# Fitting a nanobody to a DUF5753 domain-containing protein

A glutamate sits on a helix of the target, placing a negative charge beside a patch of aliphatic and aromatic side chains on neighbouring strands. The target is a DUF5753 domain-containing protein from Thermomonosporaceae, possibly a single domain of it, and the binder is a nanobody of 115 residues.

Target sequence: MGPLRPLNVPAGRHLMAWRTRLGRSTAIRNLDQLAVALQARRYRLVKLYQADELPGRPPLLWVFALGPDEHVRIAVGVRAMLGGGWAYYEAGRGARGYLSSCDNLKHATDQVDGLLKHRMFPSTW

Starting nanobody: QLQLVESGGGLVQAGGSMRLSCAASRNVLLPWVGWHRQAPGKQRELVAKILMERTVYADSVKGRFTISRDNTKNTVYLQMNSLKVEDTAVYYCAAKPGMDSPRYWGQGTQVTVSS

This is the structural model for those sequences.
Amino acid sequence: MGPLRPLNVPAGRHLMAWRTRLGRSTAIRNLDQLAVALQARRYRLVKLYQADELPGRPPLLWVFALGPDEHVRIAVGVRAMLGGGWAYYEAGRGARGYLSSCDNLKHATDQVDGLLKHRMFPSTW
Amino acid sequence: QLQLVESGGGLVQAGGSMRLSCAASRNVLLPWVGWHRQAPGKQRELVAKILMERTVYADSVKGRFTISRDNTKNTVYLQMNSLKVEDTAVYYCAAKPGMDSPRYWGQGTQVTVSS
Repeated sequence: MGPLRPLNVPAGRHLMAWRTRLGRSTAIRNLDQLAVALQARRYRLVKLYQADELPGRPPLLWVFALGPDEHVRIAVGVRAMLGGGWAYYEAGRGARGYLSSCDNLKHATDQVDGLLKHRMFPSTW
Repeated sequence: QLQLVESGGGLVQAGGSMRLSCAASRNVLLPWVGWHRQAPGKQRELVAKILMERTVYADSVKGRFTISRDNTKNTVYLQMNSLKVEDTAVYYCAAKPGMDSPRYWGQGTQVTVSS
């Protein structure tokens, strides 16, 4: 007799959440690649990867704006994509948080850099 | 480097309330801040923590204690309500300036709950 499955769970969202949880080591590897690129641009980072500190939560990379104003910051996570592969997302923004495929590290780095700079110095245009 | 100074402990009757404060010496966001306690003859145990923007509580204090912080004052608080004699302990503030850094500790403040 196999384990019971929830009958009324929406398949797409729960499948992606399940795959994301099962891919924790992949998520950490991708976050570390992004961390190296952002450290090369001298951003301050905080790696929240420890499962015992964050039970049931995905790993996150916090990135702080340059300079003295540390209240400007972004949390980046990694999620499995429908159709395969992994993407960087800003945590807490759902689908609107999409930043880049993990396969395009330069684009991801530029997106994070641009968001922090925009939030630090909002446009006066 | 990082210095932590606790205040607010003392004697309180069971059922009462008390607020502990912990002032940090640096004006940087501390990704890990927390309170531990140590009762006589027992090991130091986590009471509550803030890990970036998420709070975690020990089961024994959930619903009674609230951890918070004010980043403009570099201060961490522990609001303790509905205190029990079993809450009697030395309370220690703790923080990590980075997740890879060692945990820094305050000197501790005694909380005594009388029946």

All structures and binding outcomes here are computed, not measured. Residues are numbered sequentially along each chain, without an antibody scheme.

The glutamate is target E53, which initially takes a hydrogen bond from binder W32 in CDR1 and forms a salt bridge with binder K49 in CDR2. Binder L29, P31, L51, M52 and M99 cover the nonpolar surface of target V46, L48, L54, W62 and F64. The nanobody has an E53 of its own, paired with target R73. Each candidate is built on the incumbent, the best design so far, and compared with it.

## 1. L51F

Should L51F be made, recognition of the target is predicted to deteriorate sharply. Binder L51, in CDR2, rests against target L48, E53 and L54, whereas the phenylalanine variant cannot be placed reliably. Both side chains are hydrophobic, so the trouble may be the shape of the broad, rigid ring.

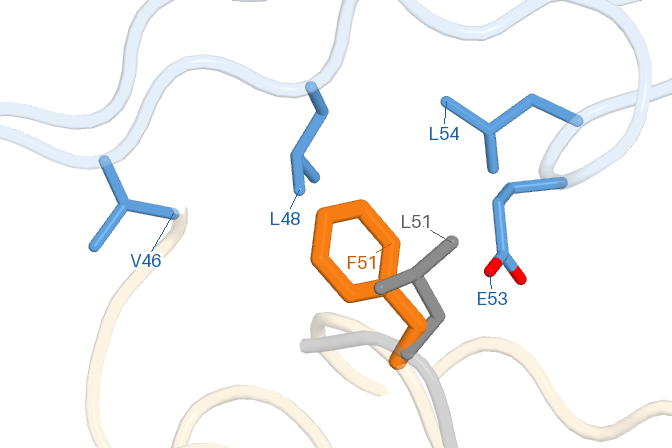
L51F overlaid on the incumbent's pose, with the old side chain in gray, the new one in orange, and target V46, L48, E53 and L54 in blue. Throughout, dashed lines are the polar contacts of just the one model drawn; only those that persist from model to model count as bonds in the text.

## 2. M52W

With M52W, the computed outcome is a binder likely far looser than the incumbent. This CDR2 methionine lies across target L48, W62 and F64, and no dependable complex emerges with tryptophan. A flexible chain can plausibly follow that uneven surface better than a bulky indole.

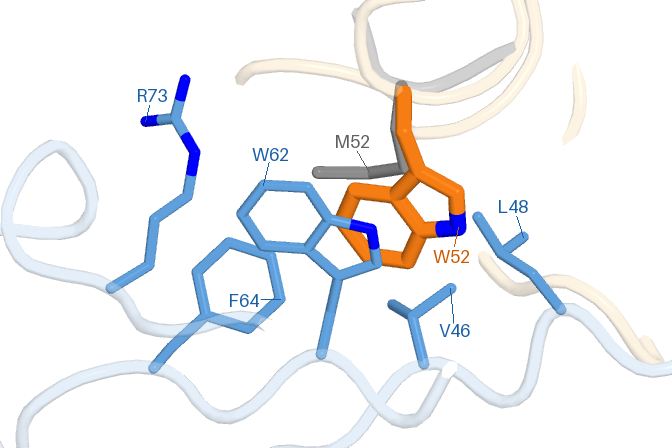
M52W overlaid on the incumbent's pose, near target V46, L48, W62, F64 and R73.

## 3. L51M

Our model suggests that L51M severely hinders recognition of the target. Leucine's fit against target L48, E53 and L54 gives way to an uncertain binding mode. Methionine has about the same volume but is longer and more flexible, so matching size and hydrophobicity seems insufficient here.

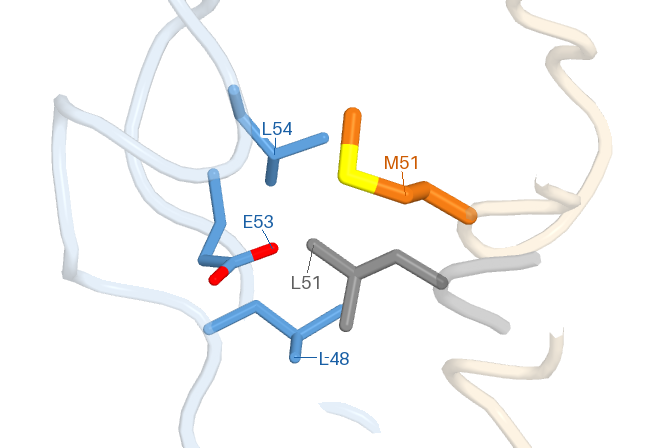
L51M beside target L48, E53 and L54.

## 4. E53L

The E53L variant's predicted engagement with the target fades greatly. Binder E53, in CDR2, leans on target W62 and forms a salt bridge with target R73. Leucine could in principle cover the tryptophan, but it cannot pair with arginine. The missing charge is a likely cause, although the variant's own contacts are too uncertain to read.

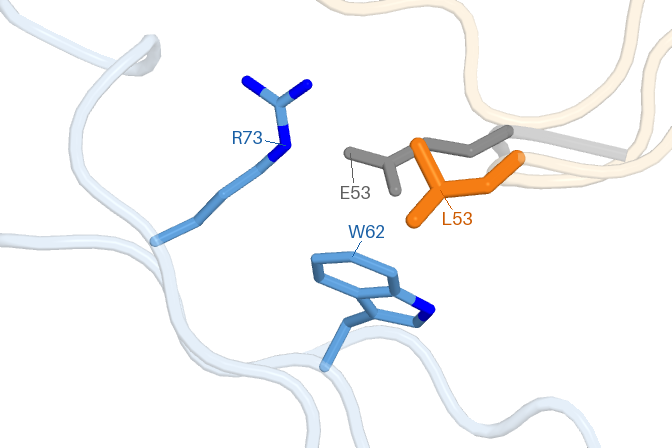
Binder E53L overlaid on the incumbent's pose, with target W62 and R73.

## 5. L51I

It would seem that L51I leaves predicted affinity for the target higher. Isoleucine meets target L48, E53 and L54 just as leucine does, so the contacts alone do not explain the gain. Branching closer to the backbone may give a better fit or restrict the side chain's motion. L51I is carried forward in the new incumbent.

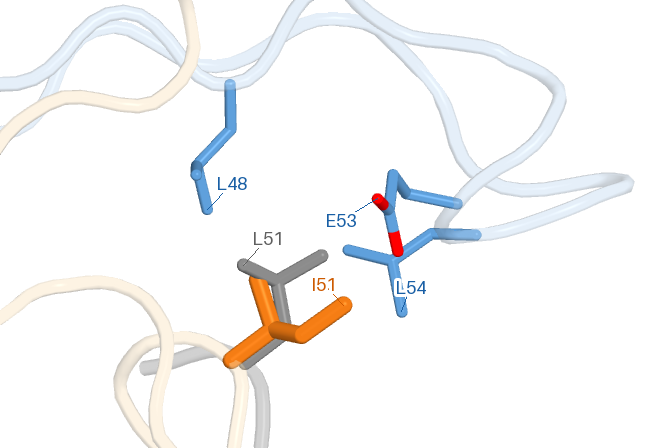
L51I beside target L48, E53 and L54.

## 6. W32R

If W32R is made, modelled recognition deteriorates steeply. Binder W32 donates a hydrogen bond to target E53, while the arginine variant finds no convincing placement. Arginine looks like a natural partner for glutamate, but opposite charge apparently cannot replace a donor held in position by a rigid ring.

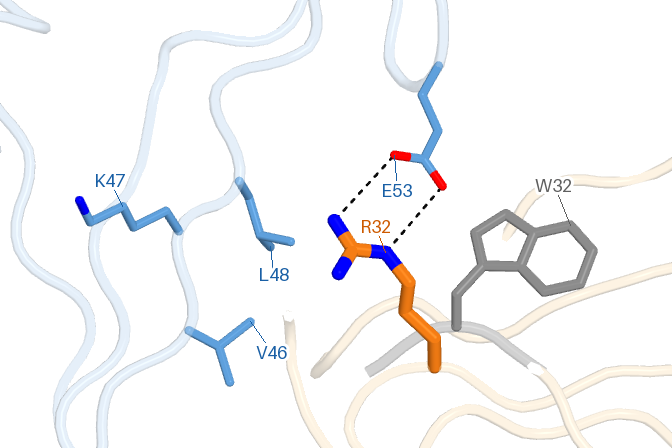
W32R with target V46, K47, L48 and E53.

## 7. D100F

For D100F, the prediction is much looser binding than the incumbent's. In the incumbent, D100 of CDR3 forms a hydrogen bond with Q50 on a target loop. Phenylalanine has no polar side-chain group to keep that bond, and it adds bulk. Either could matter, since the resulting complex is poorly defined.

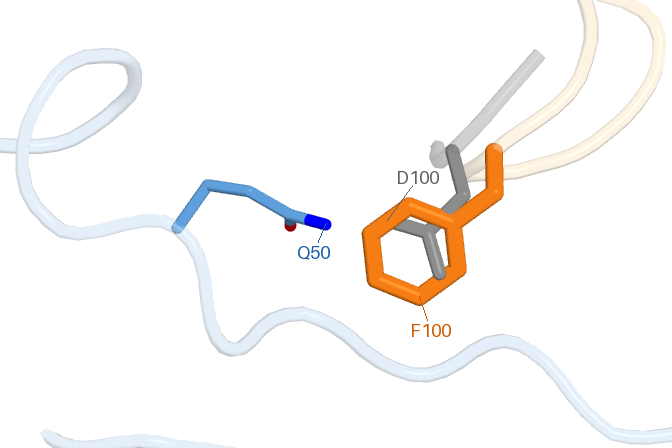
D100F overlaid on the incumbent's pose, next to target Q50.

## 8. W32N

The model suggests that W32N strongly hinders recognition. Where tryptophan bonds to target E53, asparagine only grazes it. An amide can donate hydrogen bonds too, but this one probably sits too close to the backbone to reach well, and it leaves much of the indole's space empty.

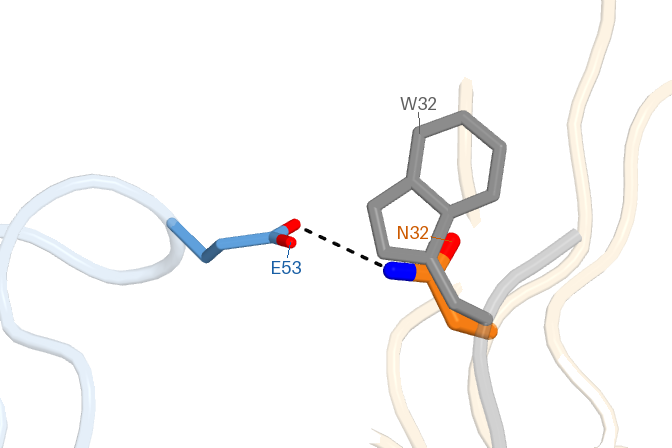
W32N next to target E53.

## 9. M52I

The M52I variant's engagement is expected to fade markedly. Binder M52 now spans target V46, L48, W62 and F64, and with isoleucine the model loses any clear docking arrangement. The residue that helps at position 51 does not suit its neighbour, perhaps because this position needs methionine's unbranched reach.

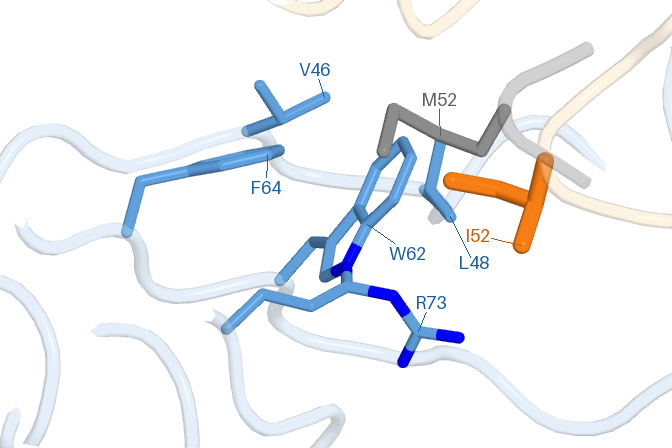
M52I among target V46, L48, W62, F64 and R73.

## 10. I51R

It appears that I51R leaves computed affinity far lower. Binder I51 nestles against target L48, E53 and L54, but the arginine variant has no trustworthy fit. Although target D52 and E53 offer negative charge nearby, lodging a long, charged side chain against leucines probably costs more than any attraction returns.

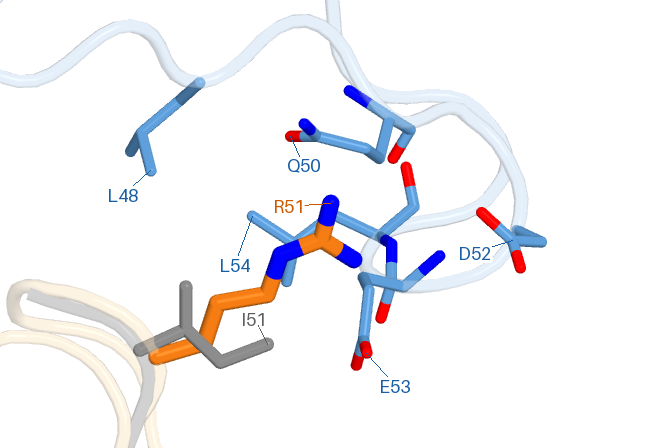
I51R overlaid on the incumbent's pose, with target L48, Q50, D52, E53 and L54.

## 11. I51W

Should I51W be made, recognition is expected to worsen greatly. Isoleucine's packing with target L48, E53 and L54 has no reliable counterpart in the variant. Together with phenylalanine, methionine and arginine, tryptophan suggests that this spot has little room for long or wide side chains.

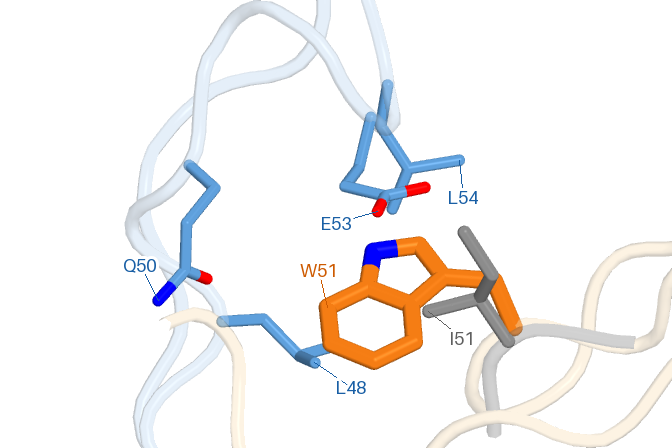
I51W overlaid on the incumbent's pose, with target L48, Q50, E53 and L54.

## 12. I51V

With I51V, the computed outcome is a binder likely tighter than the incumbent. Valine keeps target L48 and L54 but no longer packs against target E53, and binder M52 loses its contact with target F64. Those losses do not explain the gain. One reading is that valine retains isoleucine's beta branch while easing crowding. V51 is carried forward.

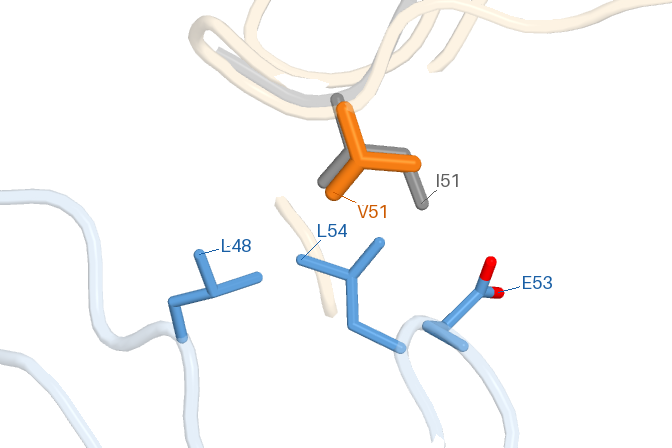
I51V beside target L48, E53 and L54.

## 13. M52I alongside V51

Our model suggests that M52I, now made next to valine, again badly hinders recognition. Methionine reaches target V46, L48 and W62 in this incumbent, and the isoleucine variant's position is once more uncertain. Shrinking the neighbour does not appear to make a branched residue acceptable here.

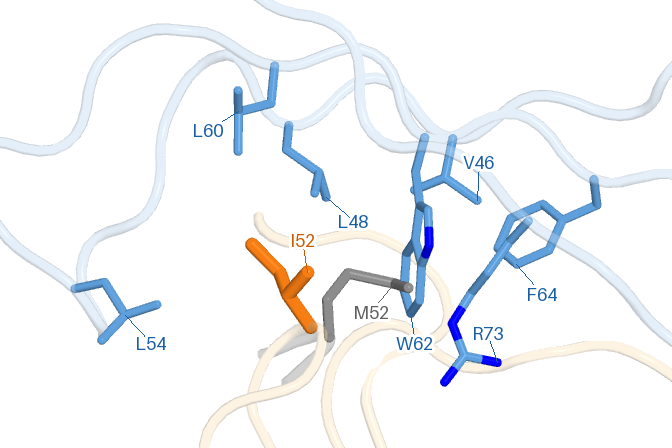
M52I among target V46, L48, L54, L60, W62, F64 and R73.

## 14. W32F

The W32F variant's modelled engagement fades sharply. Phenylalanine remains aromatic but lacks the ring NH that tryptophan offers target E53, and no credible complex results. An aromatic surface alone seems inadequate at this position.

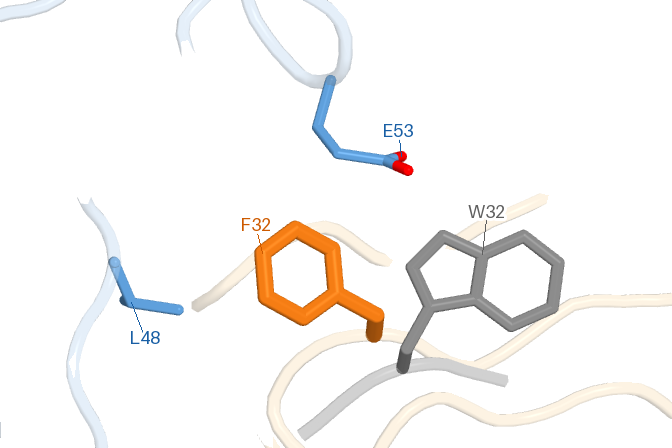
W32F with target L48 and E53.

## 15. W32Y

It would seem that W32Y leaves predicted affinity much lower. The indole's bond to target E53 is removed, and the model cannot settle on an alternative arrangement. Tyrosine is both aromatic and a donor, but its hydroxyl lies at a different distance and angle. All the replacements tried here point to a need for tryptophan's particular geometry.

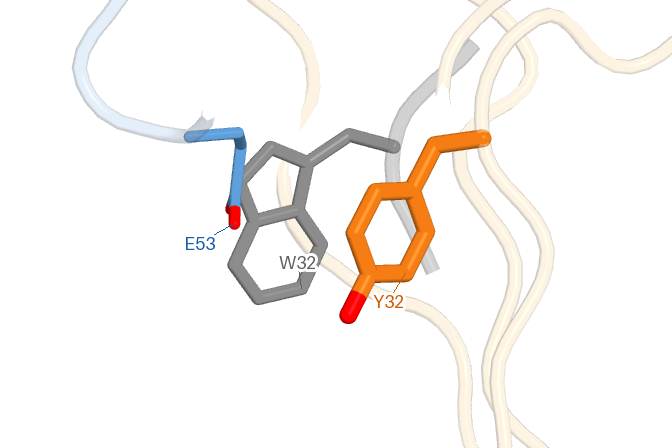
W32Y next to target E53.

## 16. K96S

If K96S is made, predicted recognition deteriorates severely. Binder K96, in CDR3, forms a salt bridge with target E53 in the incumbent. Serine is short and neutral, and its variant cannot be positioned with confidence. The target glutamate probably needs this positive partner to offset the water it loses on binding.

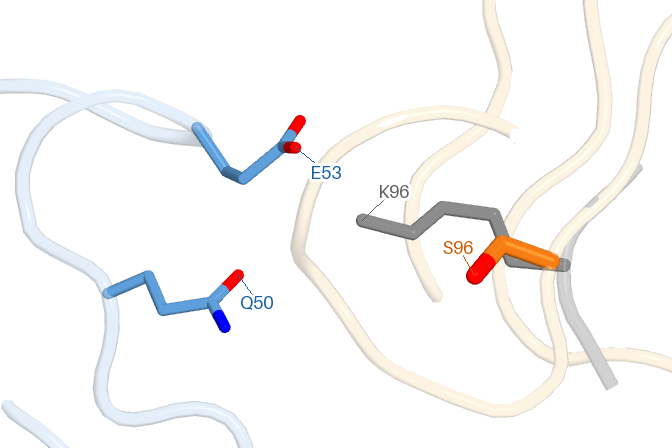
K96S overlaid on the incumbent's pose, with target Q50 and E53.

## 17. L29F

For L29F, the prediction is tighter binding than the incumbent's. Binder L29, in CDR1, touches target F64 and has a backbone hydrogen bond with target R44. Phenylalanine keeps F64, extends over target E70 and R73, and makes its backbone bond with E70 instead. The flat ring plausibly covers this part of the site more fully. F29 joins V51 in the incumbent.

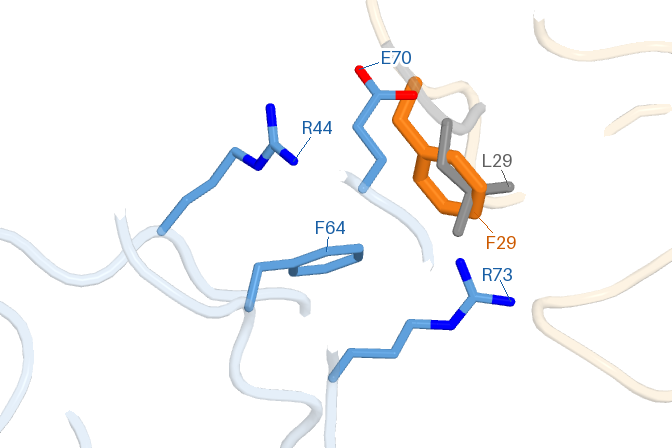
L29F with target R44, F64, E70 and R73.

## 18. F29M

The model suggests that F29M greatly hinders recognition. The ring that lies against target F64, E70 and R73 is gone, and the binding mode becomes unclear. Since leucine supports a defined complex here, methionine's slender, flexible shape may matter as well as the loss of aromaticity.

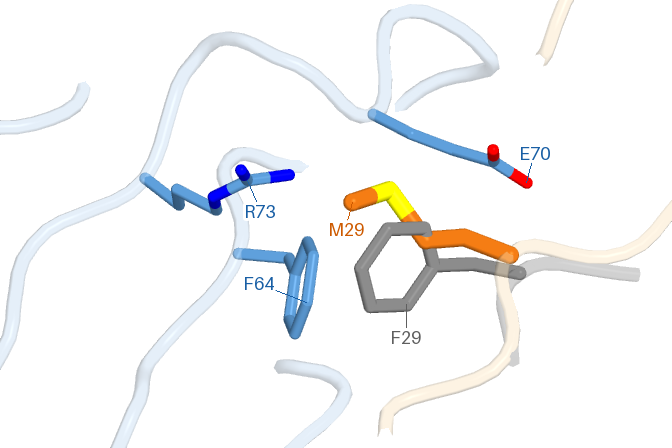
F29M overlaid on the incumbent's pose, with target F64, E70 and R73.

## 19. V28L

The V28L variant's predicted engagement remains about steady. Binder V28, in CDR1, only brushes target E70, and leucine makes similarly faint contact with target R44 and E70. Binder F29 gains a backbone hydrogen bond with R44, without evident benefit. Position 28 seems peripheral, and the incumbent keeps its valine.

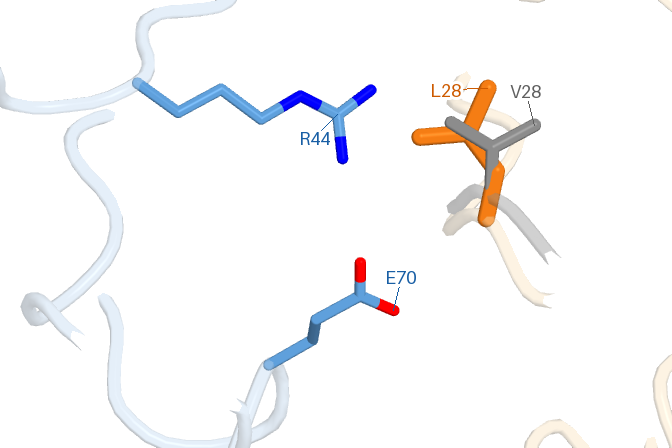
V28L near target R44 and E70.

## The resulting design

The best design is candidate 17, which is L29F+L51V relative to the start, with valine reached by way of isoleucine. It is predicted to bind far better than the starting nanobody, and its interface is modelled with confidence.

Final nanobody: QLQLVESGGGLVQAGGSMRLSCAASRNVFLPWVGWHRQAPGKQRELVAKIVMERTVYADSVKGRFTISRDNTKNTVYLQMNSLKVEDTAVYYCAAKPGMDSPRYWGQGTQVTVSS

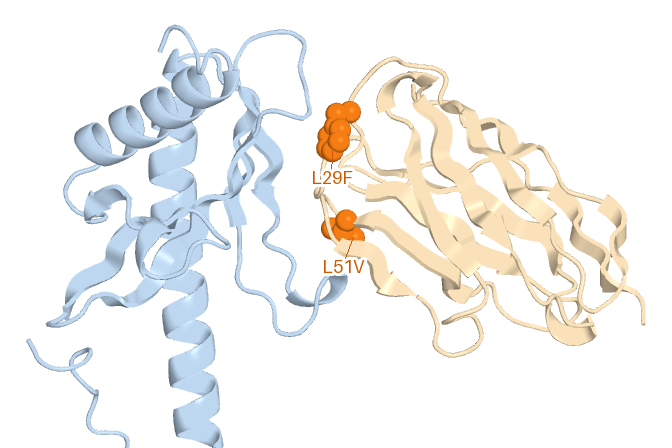
The whole final complex, with the target in pale blue, the binder in pale orange and the side chains changed by L29F+L51V as orange spheres.

## What this target wants from a binder

The predictions favor surrounding target E53 with a hydrogen bond from binder W32 and positive charges from binder K49 and K96. They also favor keeping binder E53 opposite target R73, and aspartate over phenylalanine at binder position 100.

On the nonpolar surface, each binder position prefers its own shape. Position 29 does best with an aromatic ring against target F64, E70 and R73, and position 51 with a small, beta-branched residue against target L48 and L54. Position 52 suits a flexible methionine reaching target V46, L48, W62 and R73. Binder P31, R54 and M99 add packing, though they, like K49, are untested.

The predictions argue against long or bulky residues at 51, isoleucine or tryptophan at 52, methionine at 29, replacing W32, and removing the charges at binder 53 or 96. Even chemically similar substitutes can fare far worse, so reach and branching deserve as much attention as polarity.